Target, an acylphosphatase from Glaciihabitans tibetensis: MAKNPRREETIRVIRKHAVVRGQVQGSGFRYYTQTEAIRRGLRGYVRDSADGSIEVEVEGDDTTVEDLIDWLKVGPTWAKVEKVEVAERLPSGRPGFHIL

Starting binder, a nanobody: QVQLVESGGGLVQAGGSLRLACIASGRTFSNYDMAWFRQAPGKEREFVAAIPRGGDGTYYGESVKGRFTISRDNAKNTVYLQMNRLKPEDTAVYFCAAKDVSGGRSSGYKPETFWGQGTQVTVSS

Numbering runs sequentially along each chain, without an antibody numbering scheme. All structures and effects on binding here are computational judgments of a modelled interface, not measurements.

The site spans a target helix bearing Y31, Y32, T35, E36 and R39, and a nearby loop bearing T77 and W78. Initially, binder F47, A50 and Y59 lie against the helix, while D33, A35, F37, A97, K99 and T113 surround target W78.

## Candidate 1

Is complex formation favoured or disfavoured by P52D in CDR2?

Prediction: Strongly favoured, so D52 is carried forward. Neither proline nor aspartate steadily touches the target, and binder E62 loses its packing on target Y31. The contacts do not explain the gain, though removing proline may let the loop settle differently.

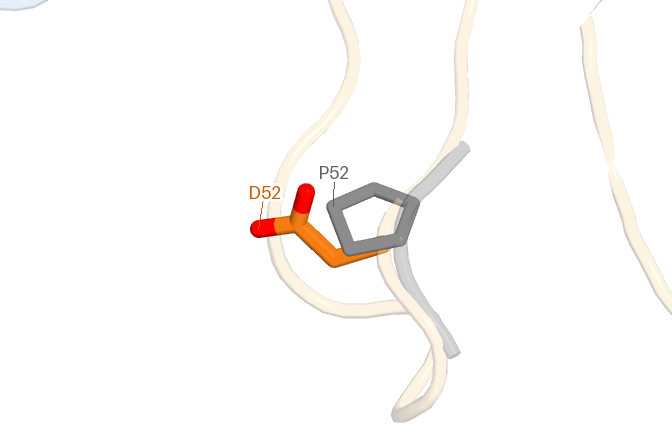
P52D has no target residue near enough to draw; close-ups show old side chains in gray, new ones in orange and target residues in blue. Only one of the repeated predictions is pictured each time, with dashes for its possible hydrogen bonds; the discussion ignores those that don't recur across predictions.

## Candidate 2

Consider D33N in CDR1 with T58K and Y59G in CDR2. Do they raise, lower or preserve binding?

Prediction: They lower it, and are dropped. Binder Y59 packs on target Y32 and T35 and hydrogen-bonds to E36, whereas G59, like K58, only grazes the target. N33 retains the bond to target T77 but leaves W78. Binder F47 slips off target Y31 and Y32, and a new salt bridge from binder E62 to target R30 apparently cannot compensate.

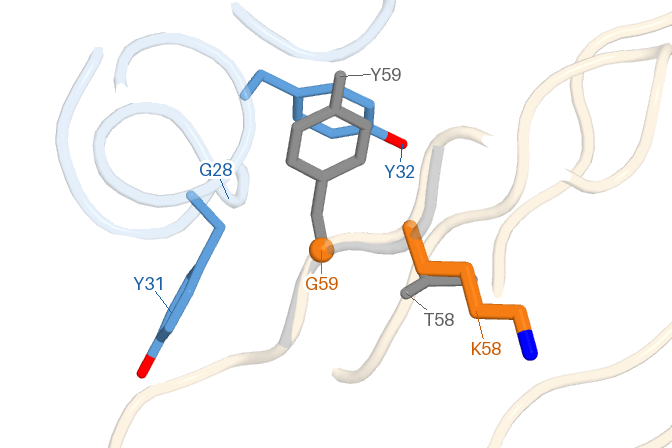
Y59G and T58K near target G28, Y31 and Y32, with the old binder laid onto the new pose.

## Candidate 3

Would you keep or drop a variant with D33N, Y59D and the CDR3 substitution A97R?

Prediction: Drop it; binding suffers badly, and no reliable pose emerges. Plausibly, D59 puts negative charge near target E36, while arginine crowds the space where small A97 meets target W78. Their separate effects are unknown.

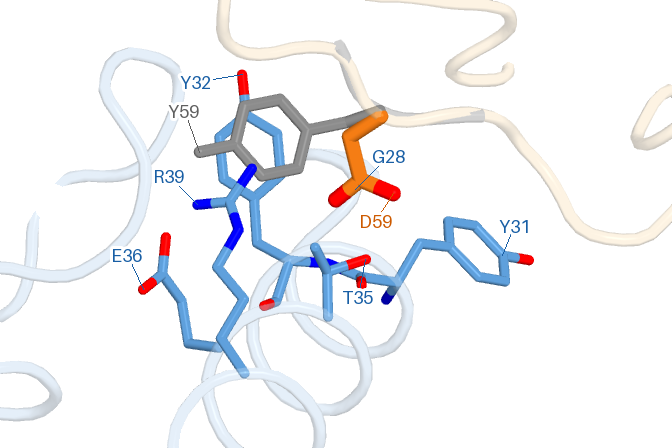
Y59D laid onto the earlier pose, near target Y32, T35, E36 and R39.

## Candidate 4

Does a variant with M34V in CDR1, G57N in CDR2 and T113I in CDR3 outperform the best design so far?

Prediction: Yes, it binds better, and all three are carried forward. Where G57 has no steady contact, N57 packs on target R39 and hydrogen-bonds to it, as suits an amide beside arginine. I113 packs on target W78 as threonine does, and position 34 still only brushes it. Binder E62 also regains target Y31.

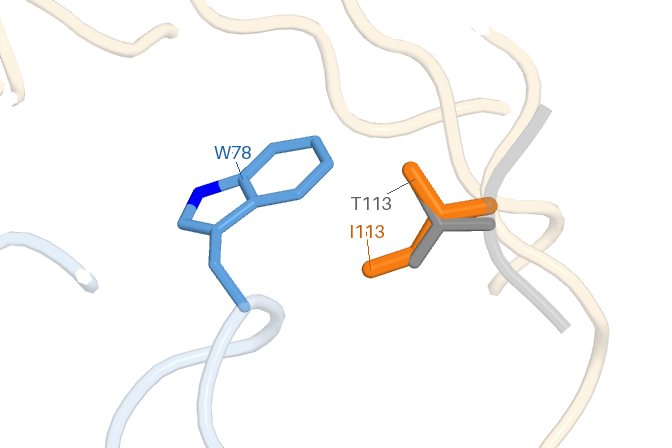
T113I beside target W78.

## Candidate 5

Are Y59N and the CDR3 substitutions R105K and S106R together enhancing, neutral or detrimental for affinity?

Prediction: Highly detrimental, so they are discarded. The complex cannot be placed with confidence. Asparagine lacks the ring binder Y59 lays on the helix, and lysine may not reproduce the hydrogen bonds from binder R105 to the backbone of target W71 and G75. S106 has no steady contact to lose.

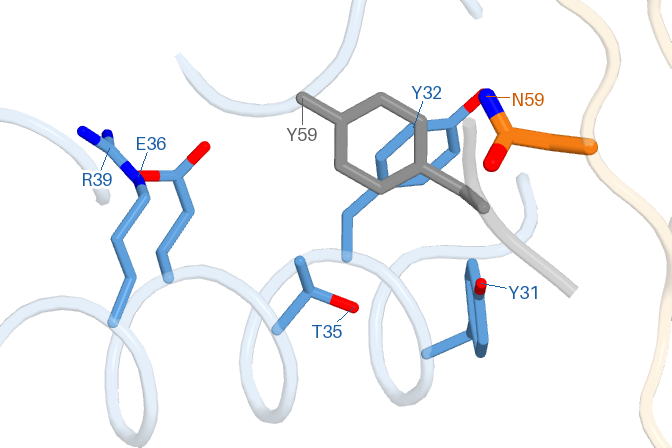
Y59N near target Y31, Y32, T35, E36 and R39.

## Candidate 6

Would S106R, S107G and I113P, all in CDR3, leave binding unaffected?

Prediction: No, binding drops, and the set is left behind. R106 merely skims target D70, position 107 remains out of contact, and P113 still packs on target W78. Binder E112 gains a salt bridge with target K80, but binder D33 loses W78. Adding glycine and proline may alter the loop's shape.

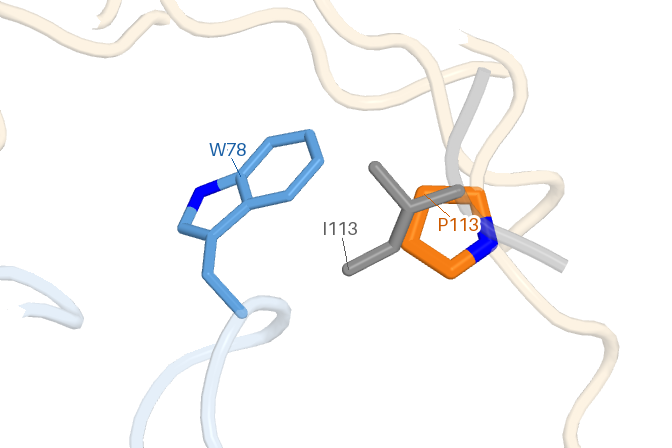
I113P beside target W78.

## Candidate 7

Is complex formation favoured or disfavoured by the reversal V34M?

Prediction: Neither; it is about the same, and V34 stays. Both side chains hardly reach target W78. This suggests that candidate 4 owes its advantage to G57N, T113I or both.

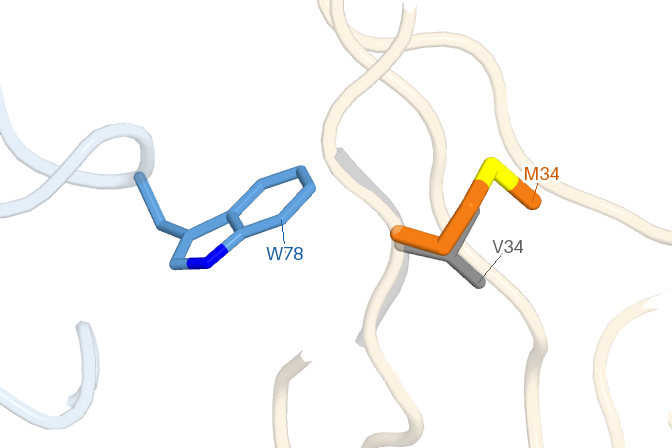
V34M near target W78.

## Candidate 8

Consider N31S in CDR1 with K99I and I113T in CDR3. Do they raise, lower or preserve binding?

Prediction: They raise it, and this becomes the best design so far. I99 gives up lysine's hydrogen bond to the target T77 backbone but still packs on T77 and W78, where an uncharged, greasy side chain may fit better. T113 only grazes W78, and position 31 stays out of contact.

CDR3 also engages more widely: binder R105 packs on target T77, S107 bonds to the target K73 backbone, and G108 forms a backbone-to-backbone hydrogen bond with target V81. No substitution can be credited alone.

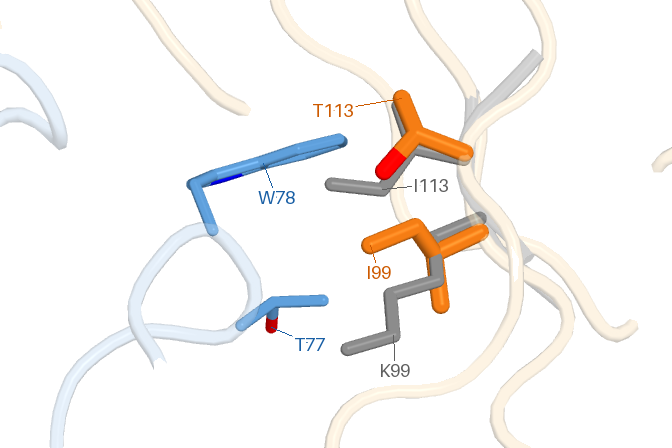
K99I and I113T beside target T77 and W78.

## Candidate 9

Would you keep or drop the G108D variant?

Prediction: Drop it; binding suffers. D108 loses glycine's backbone bond to target V81, and neighbouring S107 loses its bond to target K73. Having no side chain probably lets glycine bring this loop close to the target's strand.

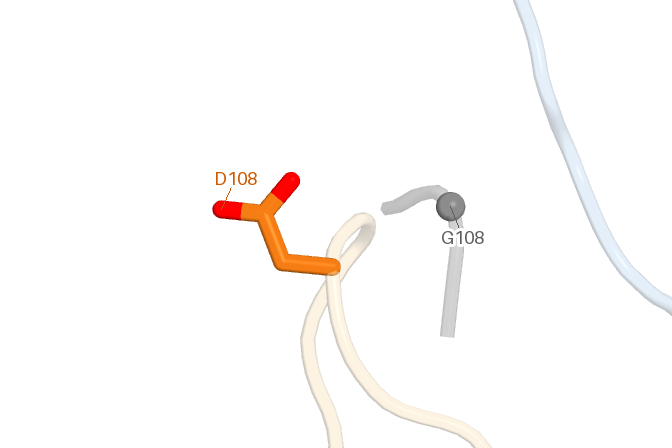
G108D, with the old binder laid onto the new pose and no target residue near enough to draw.

## Candidate 10

Does the S107H variant outperform the best design so far?

Prediction: No, binding is on par, so S107 stays. Serine hydrogen-bonds to the backbone of target K73 and V81. Histidine bonds to that of K73 and E82, and packs on V81, E82 and K83. Either polar side chain seems adequate, and the extra packing brings no evident benefit.

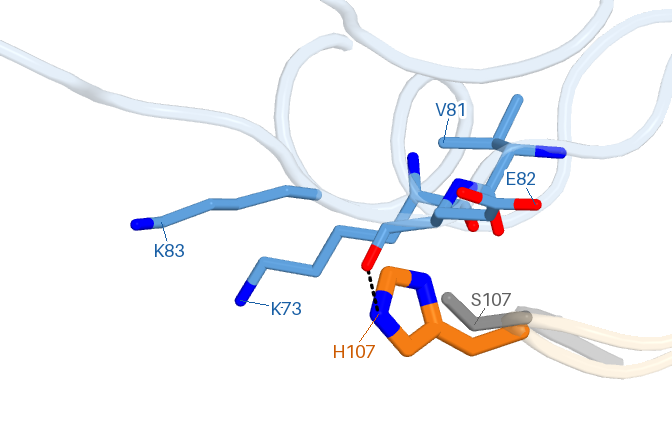
S107H among target K73, V81, E82 and K83.

## Candidate 11

Are Y59T, I99W and Y109R together enhancing, neutral or detrimental for affinity?

Prediction: Severely detrimental, and none is retained. No convincing pose is found. Threonine is probably too short to match the bonds from binder Y59 to target E36 and R39, and tryptophan may overfill the space beside target T77 and W78. R109 would also put positive charge near target K80, which Y109 brushes.

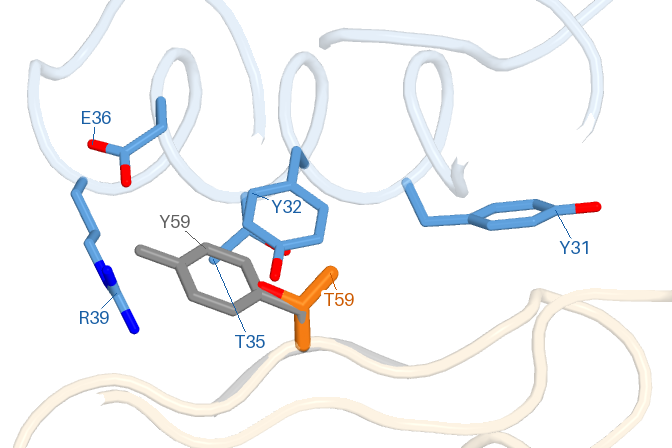
Y59T laid onto the earlier pose, near target Y32, T35, E36 and R39.

## Candidate 12

Would Y59F, R105L and G108P leave binding unaffected?

Prediction: No, binding falls sharply, and they are discarded. The pose becomes uncertain. Phenylalanine keeps the ring but lacks the hydroxyl that reaches target E36 and R39. Leucine's side chain cannot bond to the target G75 backbone, and proline restricts the binder's backbone where it meets target V81. Any of these could matter.

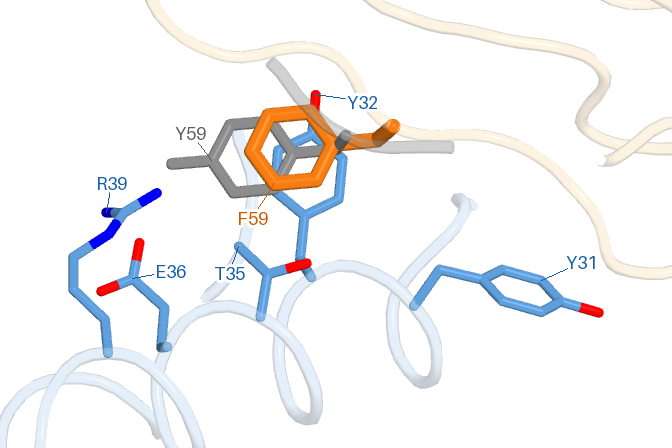
Y59F near target Y31, Y32, T35, E36 and R39.

## Candidate 13

Is complex formation favoured or disfavoured by V34I?

Prediction: Neither; it is essentially unchanged, so V34 remains. Isoleucine, like valine, scarcely touches target W78, and binder D33 stops packing on W78 without evident cost. Position 34 seems to accept several hydrophobic side chains.

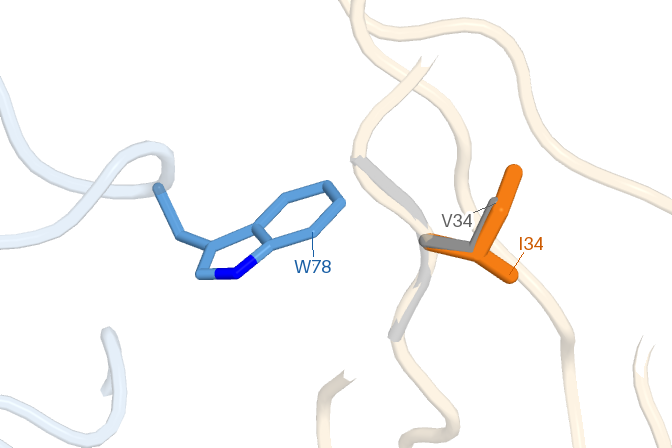
V34I near target W78.

## Candidate 14

Consider D33Q, S106T and Y109A. Do they raise, lower or preserve binding?

Prediction: They lower it greatly, and are dropped. Q33 keeps aspartate's hydrogen bond to target T77 and adds bonds to Y32 and W78, but CDR3 loosens. Binder R105 leaves T77, and S107 and G108 lose their bonds to target K73 and V81, respectively. Position 106 still skims target V74, while A109 loses tyrosine's light touch on K80. The CDR3 losses may outweigh glutamine's gains.

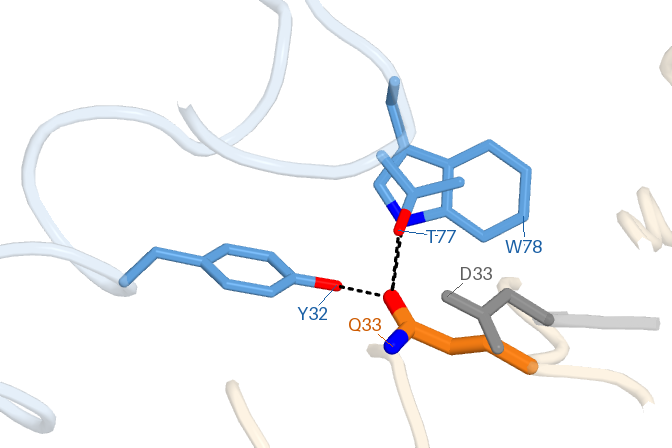
D33Q among target Y32, T77 and W78.

## Candidate 15

Would you keep or drop a variant with I99F, G108S and K110L?

Prediction: Drop it; binding suffers heavily, with no dependable pose. Phenylalanine may crowd target T77 and W78, and serine adds a side chain where binder G108 meets target V81. Leucine may not reach along target W78, A79 and K80 as the longer K110 does.

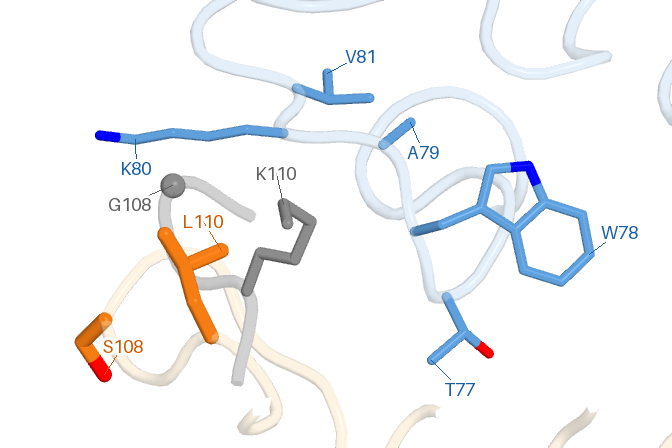
K110L and G108S near target T77, W78, A79, K80 and V81.

## Candidate 16

Does a variant with V34G, A97V and G108S outperform the best design so far?

Prediction: No, it binds far worse and is set aside. Its placement is unresolved. G34 may weaken the nanobody's core, V97 adds bulk against target W78, and S108 may disturb the backbone pairing with target V81.

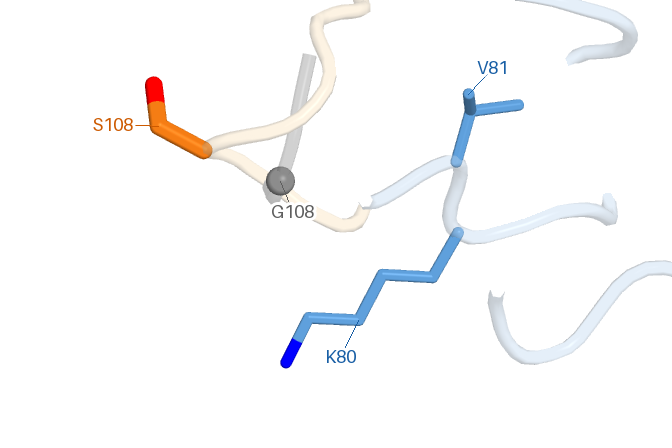
G108S laid onto the earlier pose, near target K80 and V81.

## Candidate 17

Are V34I, A98I and R105E together enhancing, neutral or detrimental for affinity?

Prediction: Strongly detrimental, so they are not kept. No trustworthy pose appears. V34I alone is tolerated, which points to the other two. Glutamate cannot donate arginine's side-chain hydrogen bond to the target G75 backbone, and isoleucine adds bulk where A98 just brushes target W78.

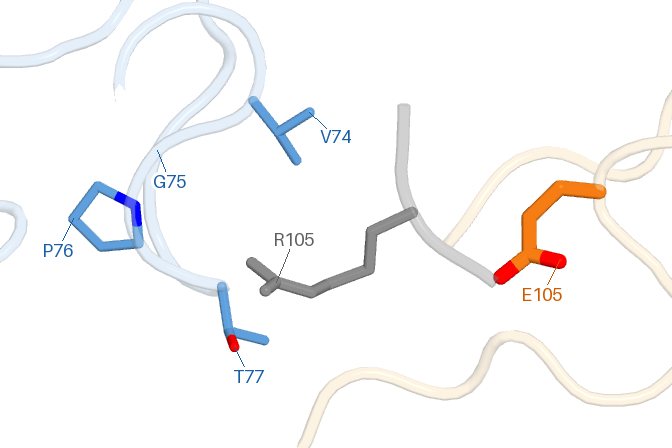
R105E laid onto the earlier pose, near target V74, G75, P76 and T77.

## What this target wants

The best design overall is candidate 8: QVQLVESGGGLVQAGGSLRLACIASGRTFSSYDVAWFRQAPGKEREFVAAIDRGGDNTYYGESVKGRFTISRDNAKNTVYLQMNRLKPEDTAVYFCAAIDVSGGRSSGYKPETFWGQGTQVTVSS

It carries N31S, M34V, P52D, G57N and K99I, and is predicted to bind far better than the start, with a confidently modelled interface.

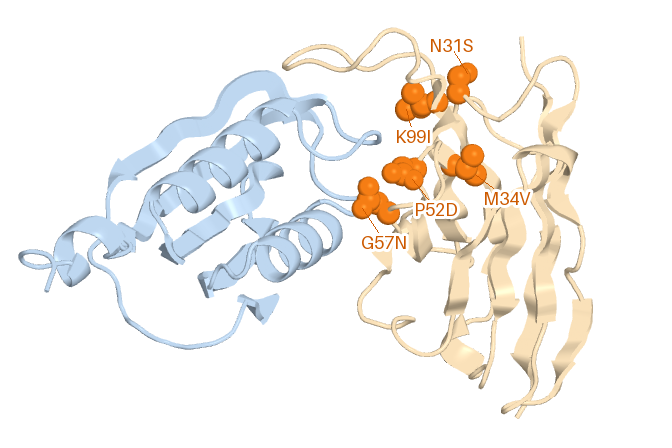
The final complex, with the target pale blue, the binder pale orange and side chains that differ from the start as orange spheres.

Around target T77 and W78, the predictions favour a close hydrophobic fit from binder A35, F37, A97, I99 and K110, with D33 hydrogen-bonding to T77. On the helix, they favour F47 and A50 packing on target Y32, N57 meeting R39, and Y59 supplying both a ring and a hydroxyl. In CDR3, they favour R105, a polar residue at 107 and G108, all bonding to the target's backbone. D52 helps despite making no steady contact, while position 34 accepts methionine, valine or isoleucine.

The predictions argue against replacing G108, most directly with aspartate. They also discourage replacing D33, Y59 or R105, enlarging A97, or placing an aromatic ring at 99, although those changes appear only in combinations.